# A nanobody against a Bacillota RNA-binding protein

A glutamate projected from a loop of the target, the RNA-binding protein SAMN04488025_12223 from Bacillota, and met two framework side chains and an arginine of the starting nanobody. Nearby, the nanobody's CDR3 paired backbone to backbone with a target strand. All structures and binding effects described here came from computation rather than measurement.

Target sequence: MSYEKVKEAKSLLIGTKQTKKAIEQGKVQEVVVAQDADQHVISPVISMCRNRGIAVTYVDSMKELGKACGIEVGAATAAILKE

Starting nanobody: EVQLVESGGRLVRTGGSLRLSCAASGRLYDGYLVGWFRQAPGKEREVVAAIRNDDDSTWHADFVKGRFTISRDNAKNTVYLQMNSLKPEDTAVYYCAAIDLYITGRKLYRYWGQGTQVTVSS

Folding the sequences together gives this model.
Amino acid sequence: MSYEKVKEAKSLLIGTKQTKKAIEQGKVQEVVVAQDADQHVISPVISMCRNRGIAVTYVDSMKELGKACGIEVGAATAAILKE
Amino acid sequence: EVQLVESGGRLVRTGGSLRLSCAASGRLYDGYLVGWFRQAPGKEREVVAAIRNDDDSTWHADFVKGRFTISRDNAKNTVYLQMNSLKPEDTAVYYCAAIDLYITGRKLYRYWGQGTQVTVSS
């Protein structure tokens, strides 16, 4: 289920630092996080989403999330951007 | 727009070392992934190592782990690939690429260099 949201999204932002900035700017509809990522990397993003009512979807694999985003490396987070 | 120029590829002996350089012309934004890719004749291009521009986190393919190290010098706007313990199977054209991680309309924009030949002899 969860990887399909990423595959179907029209606009994505990959990378936790850029995702945090986009959350602050109100540009993010939803964030997908990989559970095998380092918790110190993903926990601040999850907290920001919860504080702002932004949906968080969990997936199991950085490798598969990166593939779903269309990149050659793994991804810890993928932000689905508002249209 | 980003333009990339690779350098440093040459003939080296098995067990030797080599450092490749990728000089970027233009601004690399925090949303870019910079990577080294390689393509041997008759094979598909494969990712070797990558570094994220926003936090300098690195990734290395398993087949080069412990032998190759990607790094960045922000002052020179240059990304390096240090290659140690070279093997004949590392022979390939090595490409530097910058990949925009802000994906719009399902389009992943990649900016490629022209490549640099690395040849590892017995």
């Amino acid at each position: 289920m969860s990887y399909e949201k990423v595959k179907e999204a029209k606009s994505l932002l990959i990378g936790t630092k850029q995702t945090k900035k986009a959350i602050e700017q109100g540009k993010v509809q939803e964030v997908v996080v990989a559970q095998d990522a380092d918790q110190h990397v993903i926990s601040p993003v999850i907290s920001m989403c919860r504080n702002r009512g932004i949906a968080v979807t969990y997936v199991d694999s950085m490798k598969e999330l990166g593939k779903a985003c269309g990149i050659e490396v793994g991804a810890a987070t993928a932000a689905i951007l508002k249209e | 727009e980003v333009q990339l120029v690779e350098s440093g590829g040459r003939l080296v002996r098995t067990g030797g070392s080599l450092r490749l350089s990728c000089a970027a012309s233009g601004r690399l934004y925090d949303g870019y992934l910079v990577g080294w890719f390689r393509q041997a004749p008759g094979k598909e291009r494969e990712v070797v190592a990558a570094i994220r521009n926003d936090d300098d986190s690195t990734w290395h393919a398993d087949f080069v782990k412990g032998r190759f190290t990607i790094s960045r010098d922000n002052a020179k706007n240059t990304v390096y690939l240090q290659m140690n313990s070279l093997k004949p199977e590392d022979t390939a054209v090595y490409y530097c690429a910058a990949i925009d991680l802000y994906i719009t309309g399902r389009k992943l924009y990649r900016y490629w260099g022209q490549g640099t030949q690395v040849t590892v002899s017995s």

Residues were numbered sequentially along each chain, without an antibody scheme. Every substitution was made in the nanobody, and each trial was compared with the running best.

## CDR2 and the neighbouring CDR1

Trial 1 combined D54E and W59V in CDR2, and predicted binding was essentially unchanged. Asp54 had contacted target Lys17, while the longer glutamate hydrogen-bonded to the target backbone from Thr16 to Gln18. Valine still rested against target Val73, suggesting that this contact did not require a large ring. The starting design remained the running best.

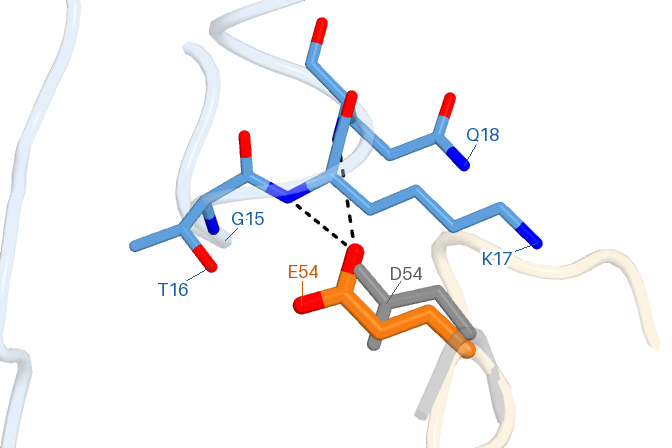
D54E, with the old side chain gray, the new one orange, and target Gly15, Thr16, Lys17 and Gln18 blue. The close-ups each come from a single predicted structure, whose polar contacts are dashed; the text follows the consensus of the predictions, so the two can differ.

In trial 2, L33I in CDR1 was predicted to be severely damaging. Leu33 had packed against target Val73, but the variant could not be placed reliably on the target. Isoleucine branches closer to the backbone and may have fitted poorly, although no contacts were available to confirm this.

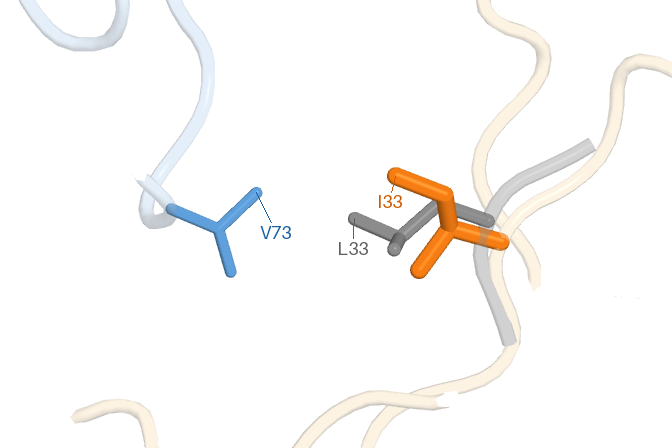
L33I beside target Val73.

## CDR3 along the target strand

The substitutions of trial 3, I103W and T104H, were expected to hurt. Ile103 had joined target Leu12 through both a backbone hydrogen bond and packing, while Thr104 only grazed target Lys10 and Ser11. The variant gave no trustworthy complex, so crowding by tryptophan remained a conjecture.

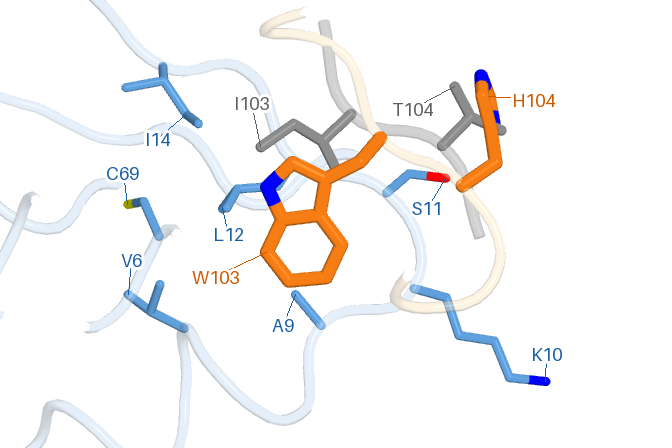
I103W and T104H near target Lys10, Ser11, Leu12 and Ile14.

With Y102L and G105D in trial 4, predicted binding was improved, and both were carried forward. Tyr102 had lain against target Leu13 and Leu81, whereas leucine kept only Leu13. Asp105 preserved glycine's backbone bond with target Lys10, and binder Arg106 lost a bond to target Ala9. These contacts did not explain the gain, though replacing a flexible glycine may have steadied the loop.

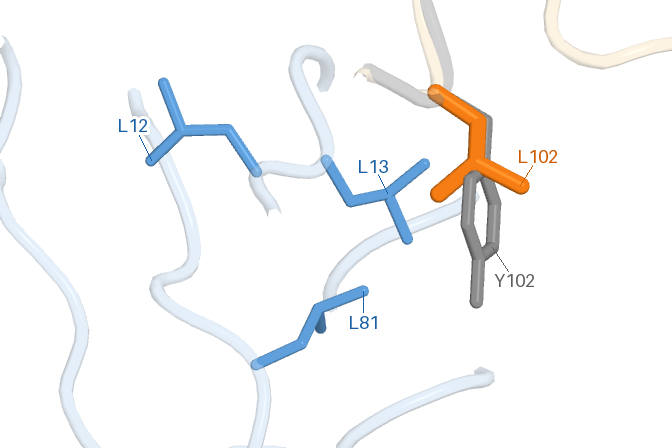
Y102L with target Leu12, Leu13 and Leu81.

## Around the target's helix and strand

Trial 5 introduced R52Q in CDR2 and was predicted to be harmless. Arginine's hydrogen bond to the backbone of target Gly74 gave way to faint contact with Ile14 and Gly15. Binder Asp54 gained a bond to the backbone of target Gln18, perhaps compensating. The running best kept arginine.

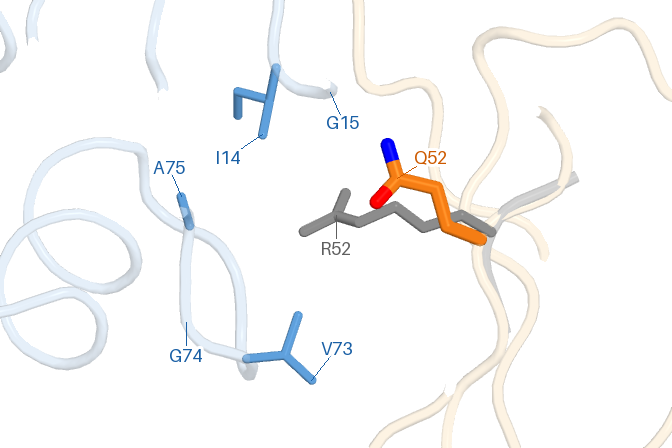
R52Q among target Ile14, Gly15, Val73 and Gly74.

D30Q in CDR1 and D54H in CDR2 reduced predicted binding in trial 6. Position 30 still skimmed target Gln18, and position 54 still lay against target Lys17. Removing two negative charges near a lysine-bearing helix may have cost electrostatic attraction, but the contacts themselves showed no cause.

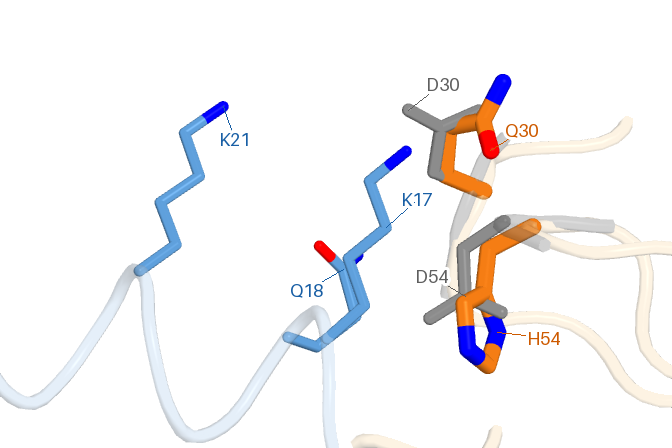
D54H and D30Q near target Lys17, Gln18 and Lys21.

Trial 7 paired D55Y in CDR2 with L102I in CDR3, a combination predicted to be harmful. Position 55 exchanged a marginal contact with target Thr16 for one with Lys17, and isoleucine met target Leu13 as leucine had. Such small differences left the loss unexplained.

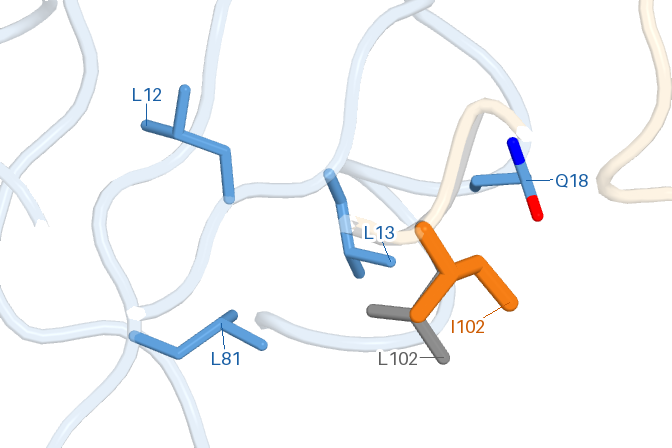
L102I with target Leu12, Leu13, Gln18 and Leu81.

In trial 8, D54G and T104S were expected to hurt. Glycine bonded to target Lys17 through its backbone but lacked the aspartate's packing there. Serine, like threonine, hardly reached target Lys10 and Ser11. The missing aspartate seemed the likelier cause, although it was not tested separately.

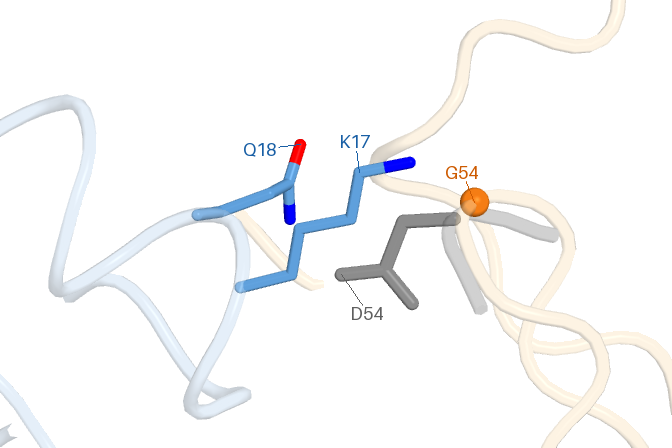
D54G beside target Lys17 and Gln18.

## CDR3 and the target's glutamate loop

Trial 9, D30N with L108M, was predicted to be advantageous and became the running best. Asn30 stayed at the fringe, near target Gln18 and Lys21. Leu108 had contacted target Ile71, and methionine covered Gly70 as well, while binder Leu101 lost its own contact with Ile71. The longer, flexible side chain may have followed this loop more closely, but the credit belonged to the pair.

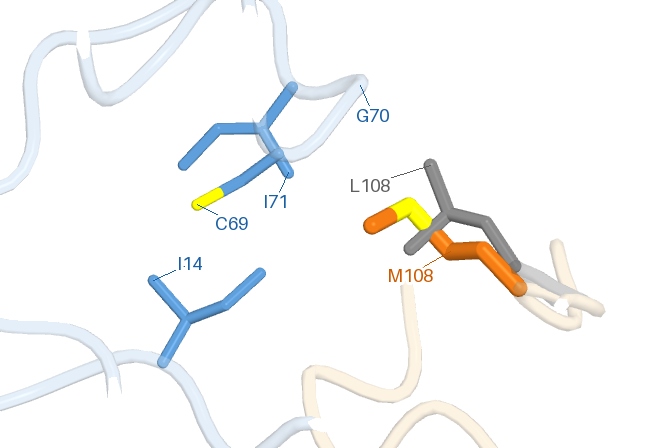
L108M with target Ile14, Cys69, Gly70 and Ile71.

After L101S and R110H in trial 10, predicted binding was sharply reduced. Serine kept the backbone pairing with target Ile14 and reached Gln18, but gave up leucine's hydrophobic packing against Ile14. Histidine reproduced neither arginine's salt bridge to target Glu72 nor its bond to the Gly70 backbone. The nanobody also shifted, losing contacts made by its Phe37, Ile103 and Asp105.

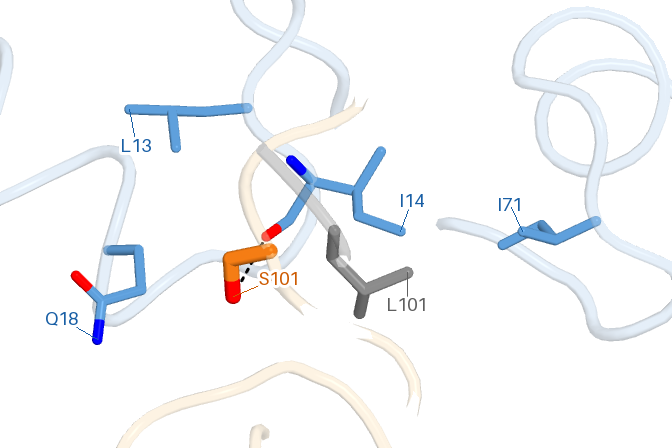
L101S among target Leu13, Ile14, Gln18 and Ile71.

Trial 11 replaced two arginines, through R52T and R110Y, and was predicted to be very harmful. Threonine lost the bond that Arg52 by then made to the backbone of target Ile14. Tyrosine merely brushed target Glu72, and CDR3 contacts with target Glu8, Lys10 and Leu12 also lapsed. Since Arg52 had been replaceable in trial 5, the lost salt bridge was the stronger suspect.

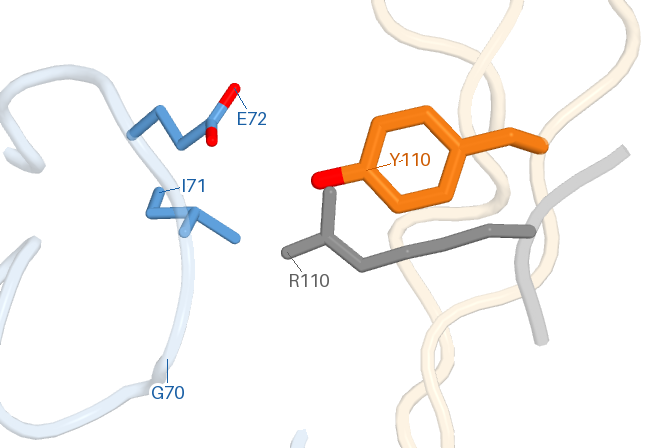
R110Y beside target Gly70, Ile71 and Glu72.

## The CDR1 and CDR2 rim

G31N, alone in trial 12, was expected to help and entered the running best. Glycine had lightly touched target Gln18, and asparagine added an equally light contact with Leu13. That hardly accounted for the gain, which might instead have reflected a less flexible CDR1.

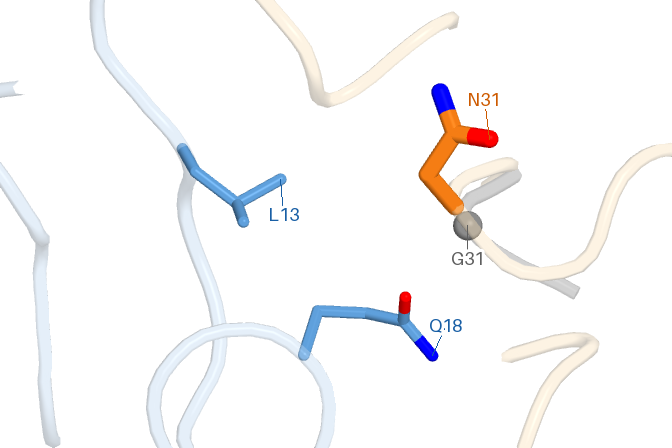
G31N near target Leu13 and Gln18.

Trial 13 brought together R52E and L102I, and predicted binding was reduced. Glutamate, unable to donate a side-chain hydrogen bond as arginine does, lost the link to target Ile14. Isoleucine kept the contact with target Leu13. L102I had now appeared in two losing pairs, which cast suspicion on its shape without isolating its effect.

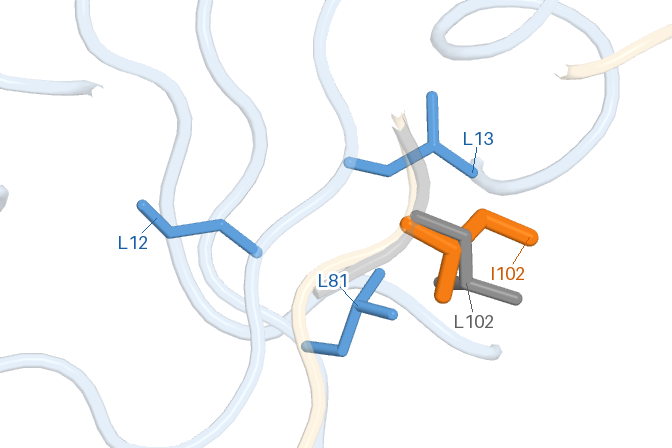
L102I with target Leu12, Leu13 and Leu81.

In trial 14, D55Y in CDR2 and I99L in CDR3 were predicted to be highly damaging. Tyrosine settled against target Lys17, which aspartate had only grazed, and position 99 moved from the edge of target Glu72 onto Ile71. Meanwhile, binder Asp54 lost its hold on Lys17, and binder Arg106 its bond to target Glu8. The new packing may have displaced more useful interactions.

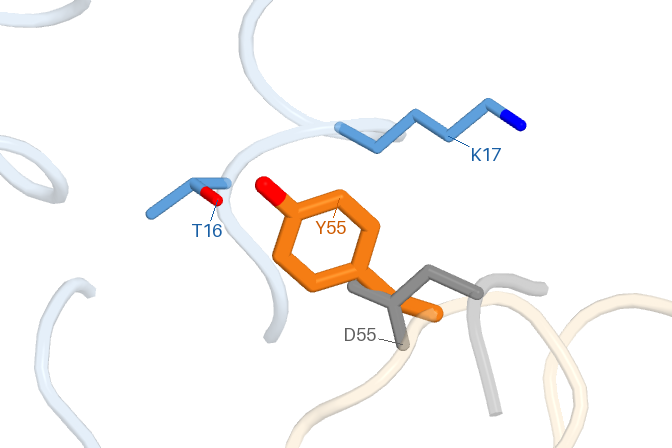
D55Y beside target Thr16 and Lys17.

R52Y and the reversion M108L, in trial 15, were expected to hurt. Tyrosine traded arginine's bond to target Ile14 for packing against Gly15 and a bond to the Gly74 backbone. Leucine retained target Ile71 but lost Gly70. This agreed with the preference for methionine suggested by trial 9, though again two substitutions shared the result.

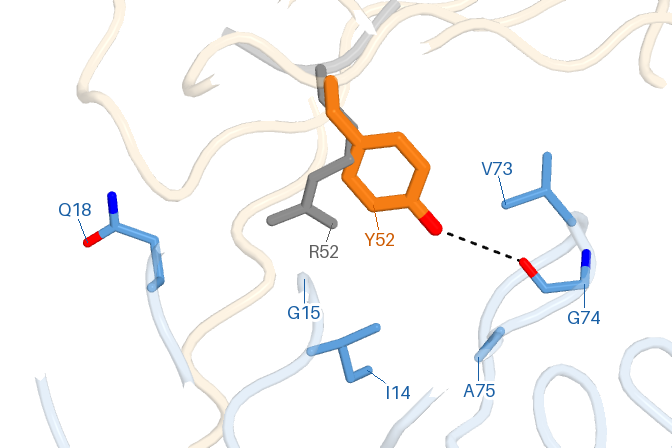
R52Y among target Ile14, Gly15, Val73 and Gly74.

## The CDR loops across the site

Trial 16 combined D54G with I99R, and predicted binding was greatly reduced. Glycine lost the aspartate's packing and hydrogen bonds with target Lys17 and Gln18. Ile99 had skimmed target Glu72, while arginine only skimmed Gly70 and Ile71. The nanobody shifted, and its Phe37, Arg52 and Ile103 lost contacts. The drop exceeded that of trial 8, which also included D54G, hinting that position 99 accommodated arginine poorly.

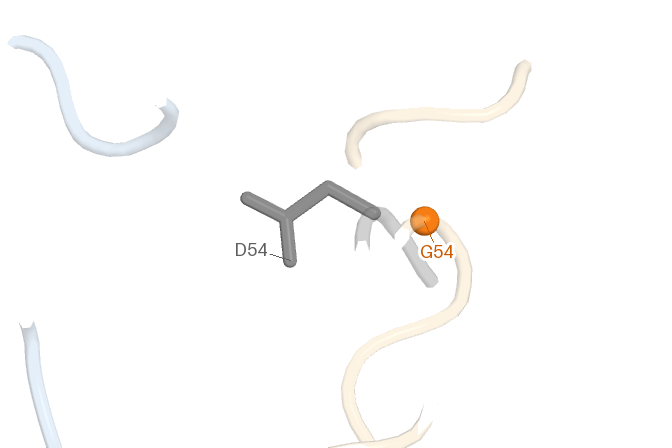
D54G, with the old binder laid onto the new pose and no target residue close enough to be drawn.

In trial 17, L33I with R106I was predicted to be severely harmful. Leu33 had been in slight contact with target Val73, and Arg106 had bonded to the target backbone at Glu8 and Lys10. No dependable binding arrangement emerged for the variant. Because L33I alone had done the same, little could be concluded about Arg106.

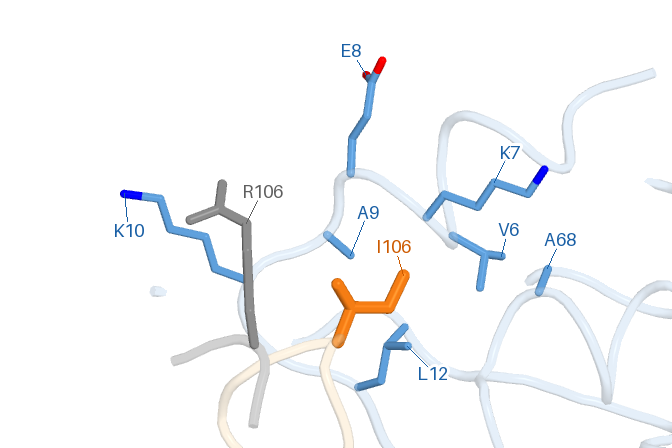
R106I near target Val6, Lys7, Glu8, Ala9 and Lys10.

I99V and L101N, both in CDR3, were expected to hurt badly in trial 18. Valine swapped a faint contact with target Glu72 for one with Ile71. Asparagine, like serine earlier, kept the backbone bond with target Ile14 but packed against Gln18 instead, and binder Val47, Arg52 and Asp54 lost contacts. Both polar replacements of Leu101 suggested that target Ile14 needed a hydrophobic partner, although neither was tested alone.

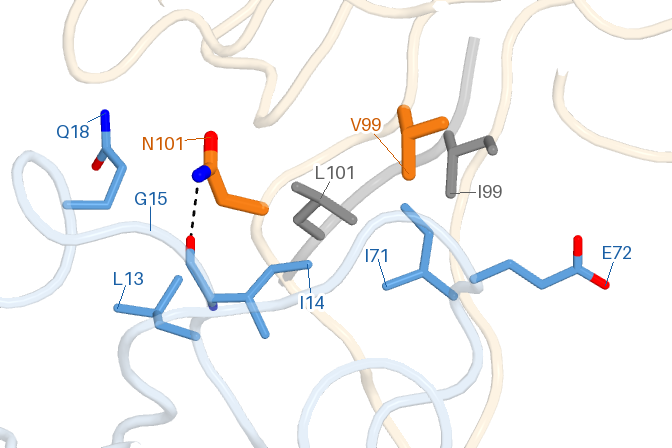
L101N and I99V with target Ile14, Gln18, Ile71 and Glu72.

## The interface as a whole

The best design overall came from trial 12 and carried D30N, G31N, Y102L, G105D and L108M. Its predicted binding was greatly improved over the start, and its interface was modelled with confidence.

Final nanobody: EVQLVESGGRLVRTGGSLRLSCAASGRLYNNYLVGWFRQAPGKEREVVAAIRNDDDSTWHADFVKGRFTISRDNAKNTVYLQMNSLKPEDTAVYYCAAIDLLITDRKMYRYWGQGTQVTVSS

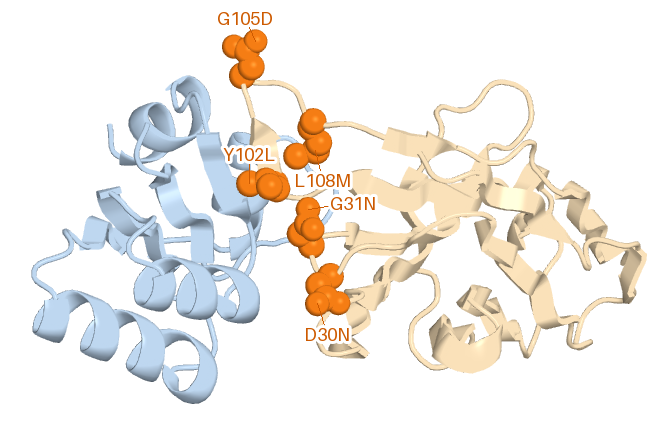
The whole final complex, with the target pale blue, the binder pale orange and side chains that differ from the start as orange spheres.

The predictions favored a CDR3 whose backbone paired with target Lys10, Leu12 and Ile14, with aliphatic side chains at binder positions 101, 102 and 103 covering target Ile14, Leu13 and Leu12. At the target's glutamate loop, they favored a flexible methionine at binder position 108 and an arginine at 110, which formed the salt bridge to Glu72 while framework Phe37 and Val47 packed around that residue. Near the target helix, the preferred binder had an acidic residue at 54 and asparagine at 31. Glutamine at 52 was tolerated, as was valine at 59 alongside D54E.

The clearest substitution to avoid was L33I. With the caution due to paired substitutions, the predictions also argued against polar residues at binder position 101, isoleucine at 102, tryptophan at 103, tyrosine at 55, glycine or histidine at 54, and replacement of Ile99 or Arg110.